Antibody Fv variants against Aliivibrio fischeri VF_1649

Target, the UPF0352 protein VF_1649: MAITSKYSNKQIEQMLTEMVDVLDKHRAPADLSLMLVGNIATNVLNQEVPAEQRQIIAEKFAQALLSSLDKPKTH

Starting Fv: VH: QVQLQESGPGLVKPSQTLSLTCSFSGFSVENIFDLDGWIRQPSGKGLEWLAHIWLGGATIYNPSLKSRLTISKDTSKNQVSLKITSVTAADTAVYFCARIDHLQDDIDSWGQGTLVTVSS VL: DIQMTQSTSSLSASVGDRVTITCRASQSIYSILNWYQQKPGKAVKLLIYWASSLASGVPSRFSGSGSGTDYTLTISSLQQEDFATYFCQQDYRNILTFGQGTKLEIK

The site took in the target's N-terminal loop (Ile3 to Lys6), the helix just after it (Asn9 to Glu13), a helical face running from Glu52 to Ser68, and the loop residue Asp70. HC and LC mark the antibody's heavy and light chains, each numbered sequentially. All structures and outcomes were computed rather than measured, with each variant judged by the score of its predicted interface. The starting Fv, which could not be placed reliably on the target, was the first lead.

1. Histidine in place of LC Ile32 (CDR-L1), with glutamine in place of LC Asn94 (CDR-L3), was slightly inferior to the starting Fv by the score. One mutation made an aliphatic position polar and the other lengthened an amide. Neither design had a dependable pose, so contacts could not explain the difference.

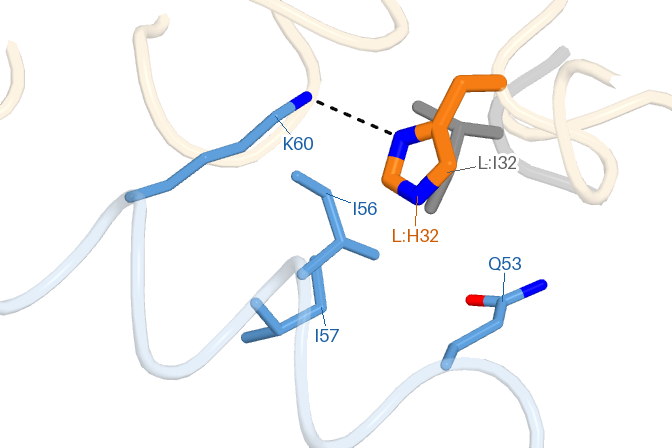
Histidine in place of LC Ile32 near target Gln53, Ile56, Ile57 and Lys60, with the old side chain gray, the new one orange and target residues blue. The close-ups each come from a single predicted structure, whose polar contacts are dashed; some don't hold up in repeat predictions, and the text doesn't count them.

2. Proline in place of HC Val29 (CDR-H1), with asparagine in place of HC Asp106 (CDR-H3), left the score about level. Constraining one loop and removing a charge from another did not resolve the binding mode, and neither mutation was kept.

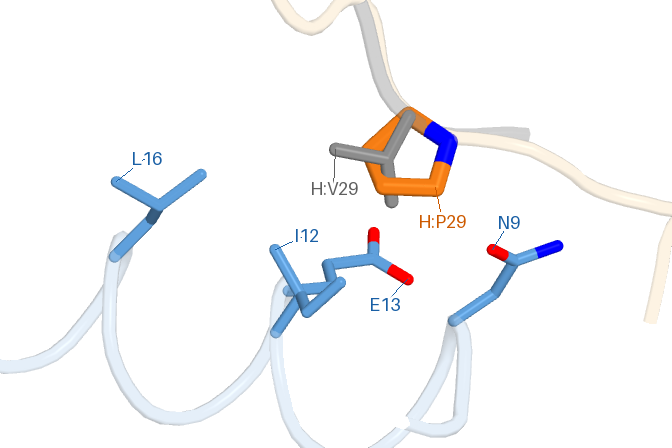
Proline in place of HC Val29, with target Asn9, Ile12, Glu13 and Leu16.

3. Glycine in place of LC Tyr30 (CDR-L1), with glutamate in place of LC Asp91 (CDR-L3), roughly tied with the current lead. A pose did emerge, in which LC Glu91 formed a salt bridge with target Lys60 and LC Gly30 made no consistent contact, but the variant was not carried forward.

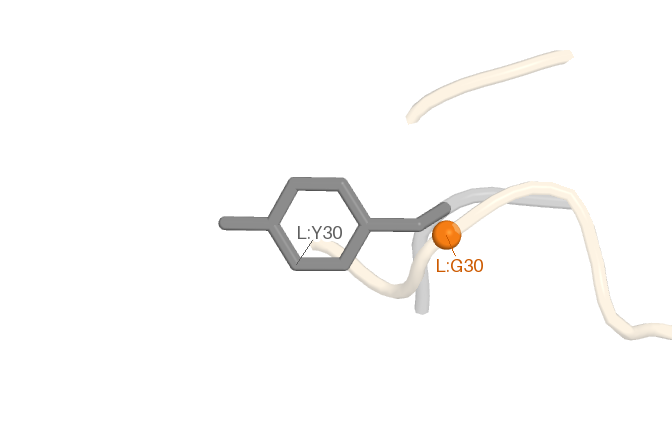
Glycine in place of LC Tyr30, with the old binder laid onto the new pose and no target residue near enough to draw.

4. Tryptophan in place of LC Tyr92 (CDR-L3) was a predicted loss. The Fv's placement was uncertain with either aromatic side chain, so no structural reason could be given.

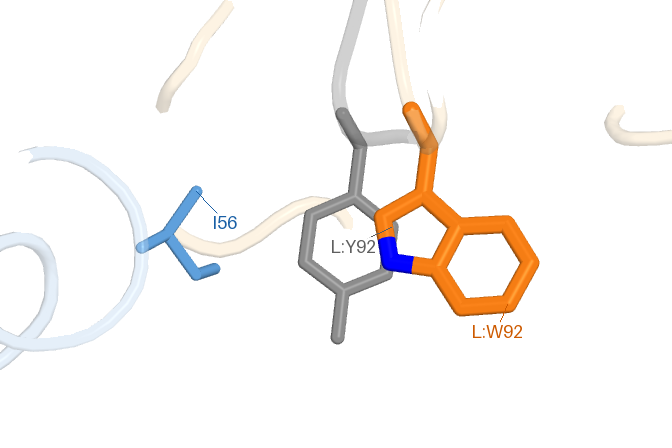
Tryptophan in place of LC Tyr92, with target Ile56.

5. Asparagine in place of HC Ser28 (CDR-H1) made no appreciable difference to the score. Exchanging one small polar side chain for another left the pose unsettled, and serine stayed.

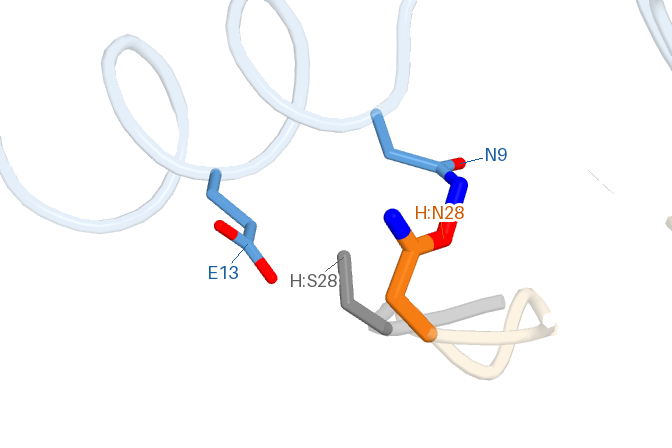
Asparagine in place of HC Ser28, with target Asn9 and Glu13.

6. Histidine in place of HC Ala58 (CDR-H2), with leucine in place of LC Tyr92, was neutral by the score. There were no trustworthy contacts to compare, and the starting Fv remained the current lead.

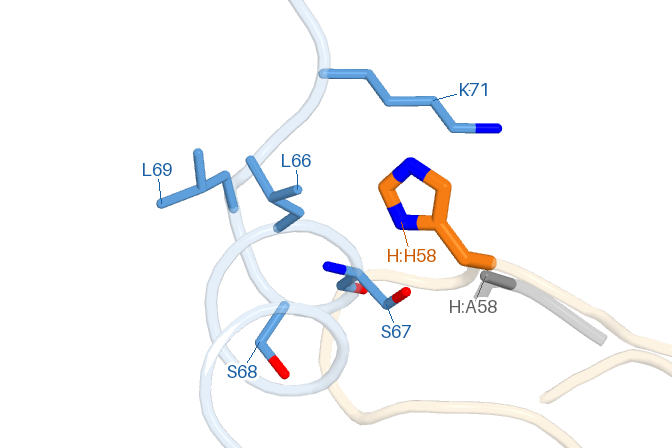
Histidine in place of HC Ala58, with target Leu66 to Leu69 and Lys71.

7. Phenylalanine in place of HC Trp54 (CDR-H2), with leucine in place of HC Gln104 (CDR-H3), gave a predicted gain and became the current lead. The Fv now had a defined pose. HC Phe54 lay against target Gln63, Ala64 and Ser67, while HC Leu104 only grazed target Lys6. The smaller ring may have suited a stretch of helix where alanine and serine allow a close approach, although the two mutations were not tested apart.

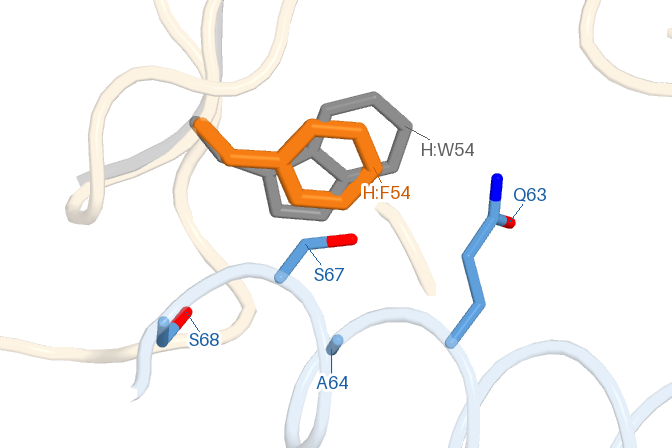
Phenylalanine in place of HC Trp54, with target Gln63, Ala64, Ser67 and Ser68.

8. Tryptophan in place of HC Phe54, with tyrosine in place of HC Asp101 (CDR-H3), was inferior by the score and was dropped. The restored tryptophan touched target Gln63 and Ser67 but missed Ala64. HC Asp101 had paired with target Lys6, whereas the tyrosine found no stable partner. HC His102 also lost its hydrogen bond to target Gln63, and HC Leu103 came away from target Lys60 and Phe61. Either mutation could have unsettled CDR-H3.

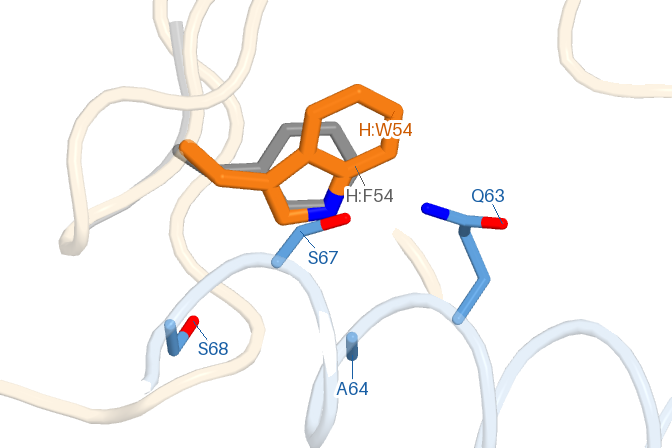
Tryptophan in place of HC Phe54, with target Gln63, Ala64, Ser67 and Ser68.

9. Leucine in place of HC Ile32 (CDR-H1), with glutamine in place of HC Gly56 (CDR-H2), produced a large predicted loss. In the current lead, HC Ile32 rested on target Ala64, Leu65 and Ser68, and HC Gly56 shared a main-chain hydrogen bond with target Ser67. The variant could no longer be placed reliably. Altered branching at 32 or the added side chain at 56 may have spoiled the fit at this end of the helix.

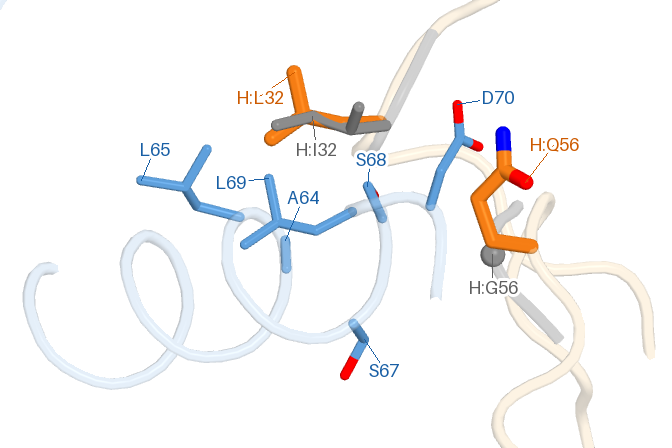
Leucine in place of HC Ile32 and glutamine in place of HC Gly56, with target Ala64, Leu65 and Ser67 to Asp70.

10. Tyrosine in place of HC Ser28 scored about the same as the current lead and was not adopted. Like serine, it only brushed target Asn9. Changes elsewhere may have cancelled out. Among them, the HC Val29 backbone gained a hydrogen bond to target Asn9, while HC Asp108 lost its salt bridge with target Lys6.

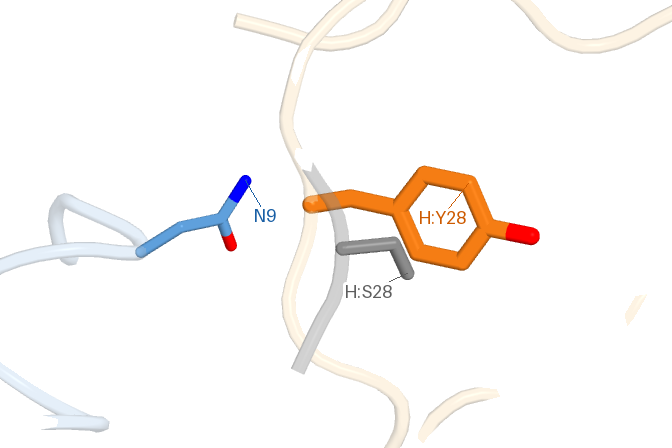
Tyrosine in place of HC Ser28, with target Asn9.

11. Tyrosine in place of HC Ser28, with lysine in place of HC Gly56, was superior by the score, and both were carried forward. HC Tyr28 again hardly reached target Asn9. HC Lys56 gave up glycine's main-chain bond to target Ser67, but lay against target Ser68 and formed a salt bridge with Asp70. Since tyrosine alone had been neutral, the lysine was the likely source of the gain, plausibly because its long, positive side chain reached an acid just beyond the helix.

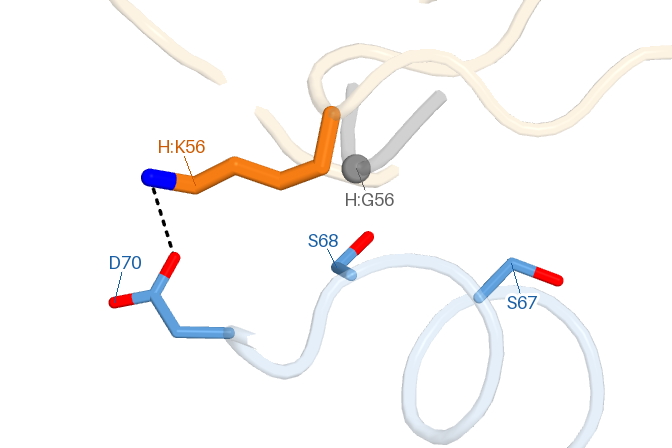
Lysine in place of HC Gly56, with target Ser67, Ser68 and Asp70.

12. Proline in place of HC Glu30 (CDR-H1), with asparagine in place of LC Tyr30, was far inferior by the score. LC Tyr30 had covered target Glu52 and Ile56, with its backbone hydrogen-bonded to Gln53, whereas asparagine offered only a hydrogen bond to the Glu52 backbone. HC position 30 made no lasting contact in either design, but proline could have reshaped the loop. HC Asp101 also lost its salt bridge with target Lys6. The cost could not be assigned to one mutation, and neither was kept.

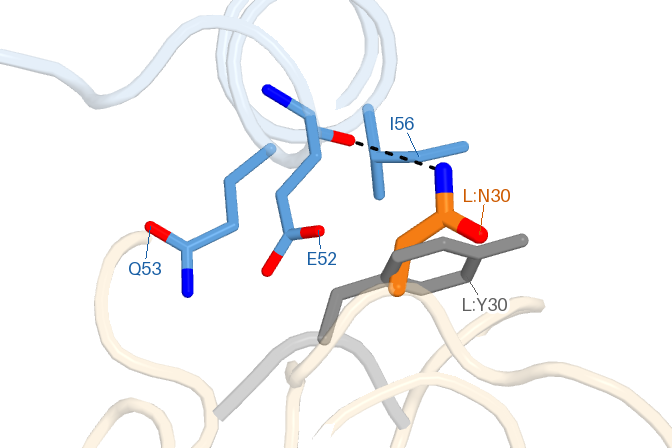
Asparagine in place of LC Tyr30, with target Glu52, Gln53 and Ile56.

13. Glutamate in place of HC His102 and tryptophan in place of HC Asp106, both in CDR-H3, brought a large predicted loss. HC His102 had sat against target Lys60 and Ala64, hydrogen-bonding to Lys60 and Gln63, while HC Asp106 had formed a salt bridge with target Lys6. The variant had no dependable pose, perhaps because the loop's holds on both the helix and the N-terminal segment were altered.

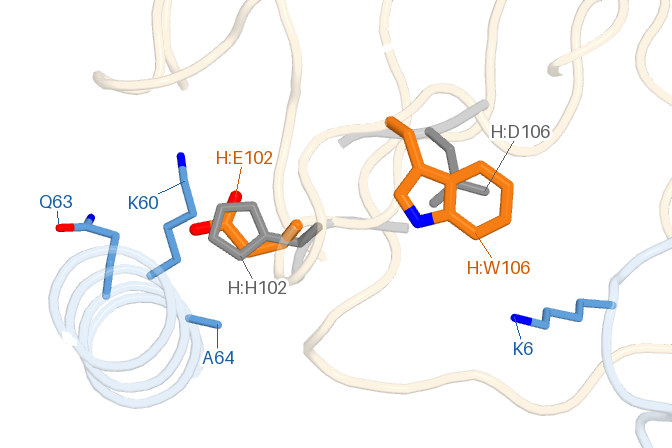
Glutamate in place of HC His102 and tryptophan in place of HC Asp106, with target Lys6, Lys60, Gln63 and Ala64.

14. Tyrosine in place of HC Asp101 left the score essentially unchanged, and aspartate stayed. The salt bridge with target Lys6 gave way to packing against target Ser5 and Lys6 and hydrogen bonds to their backbone, apparently an even trade. This pointed toward HC Trp54 as the liability in variant 8, though the lead had changed in between and the tyrosine had made no such contacts there.

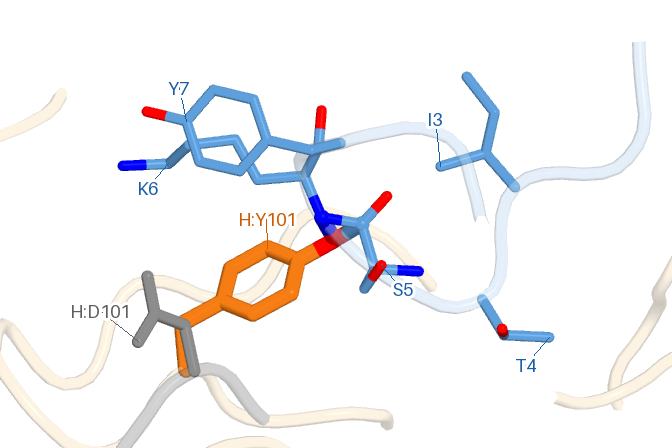
Tyrosine in place of HC Asp101, with target Ile3 to Tyr7.

15. Glutamate in place of HC His102, on its own, was far inferior by the score and was discarded. Glutamate still touched target Lys60 but formed no salt bridge with it. Histidine's hydrogen bonds to target Lys60 and Gln63 disappeared, as did its contact with Ala64, and HC Ile32 also left target Ala64. Ring shape and hydrogen-bond geometry seemed to matter more here than opposite charge. This mutation could account for the loss in variant 13, leaving the effect of HC Trp106 unknown.

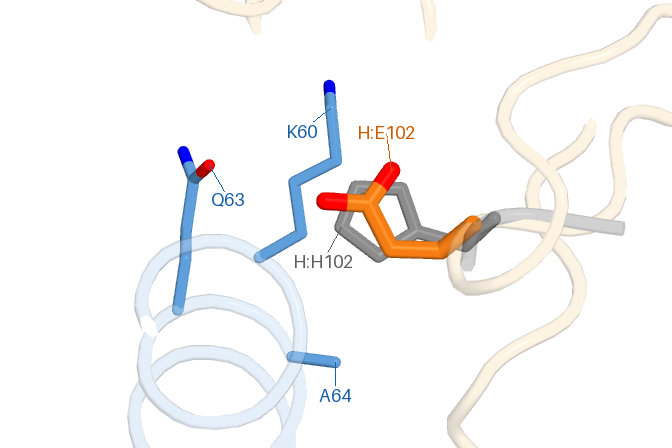
Glutamate in place of HC His102, with target Lys60, Gln63 and Ala64.

16. Alanine in place of HC Asp105 (CDR-H3) gave a slight predicted gain and was kept. Aspartate had lain against target Lys60 and formed a salt bridge with it, whereas alanine scarcely reached it. Some packing elsewhere was also lost, so the contacts did not explain the gain. Target Lys60 was paired with LC Asp91 in this variant, and another acid nearby may not have repaid the cost of shedding its water.

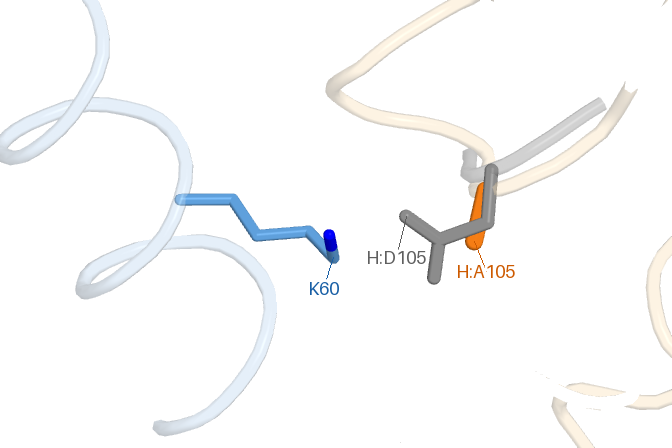
Alanine in place of HC Asp105, with target Lys60.

Variant 16 was the best design overall, carrying HC Tyr28, Phe54, Lys56, Leu104 and Ala105 with an unchanged LC. It was far superior to the starting Fv by the score, although its interface was predicted with only moderate confidence.

Final Fv: VH: QVQLQESGPGLVKPSQTLSLTCSFSGFYVENIFDLDGWIRQPSGKGLEWLAHIFLKGATIYNPSLKSRLTISKDTSKNQVSLKITSVTAADTAVYFCARIDHLLADIDSWGQGTLVTVSS VL: DIQMTQSTSSLSASVGDRVTITCRASQSIYSILNWYQQKPGKAVKLLIYWASSLASGVPSRFSGSGSGTDYTLTISSLQQEDFATYFCQQDYRNILTFGQGTKLEIK

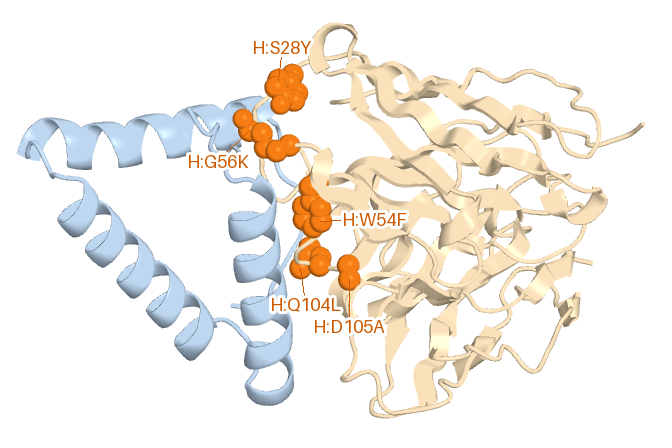
The whole final complex, with the target pale blue, the binder pale orange and side chains that differ from the start as orange spheres.

Taken together, the predictions favored a binder that covered the target's Glu52 to Ser68 helix with aromatic and aliphatic side chains. LC Tyr30, Ile32 and Trp50 lay over target Gln53, Ile56 and Ile57, and HC Phe33 and Leu103 met target Phe61. HC Ile32 and Phe54 gathered around target Ala64, with phenylalanine apparently preferred to tryptophan at 54. The clearest single preference was for histidine over glutamate at HC 102, where it hydrogen-bonded to target Lys60 and Gln63.

Around this core, the favored design matched the target's charges: HC Lys56 with target Asp70, HC Asp106 and Asp108 with target Lys6, and LC Asp91 with target Lys60. HC Leu104 and LC Tyr49 covered target Ile3, while HC Phe27 and Val29 lay against target Asn9. Many of these roles rested on the modelled pose alone. HC 28 and 101 tolerated tyrosine, and alanine was slightly preferred to aspartate at HC 105.

The predictions argued against placing more acid near target Lys60 and against tryptophan at LC 92. They also strongly disfavored HC Leu32 with HC Gln56, and HC Pro30 with LC Asn30, although these were tested only as pairs.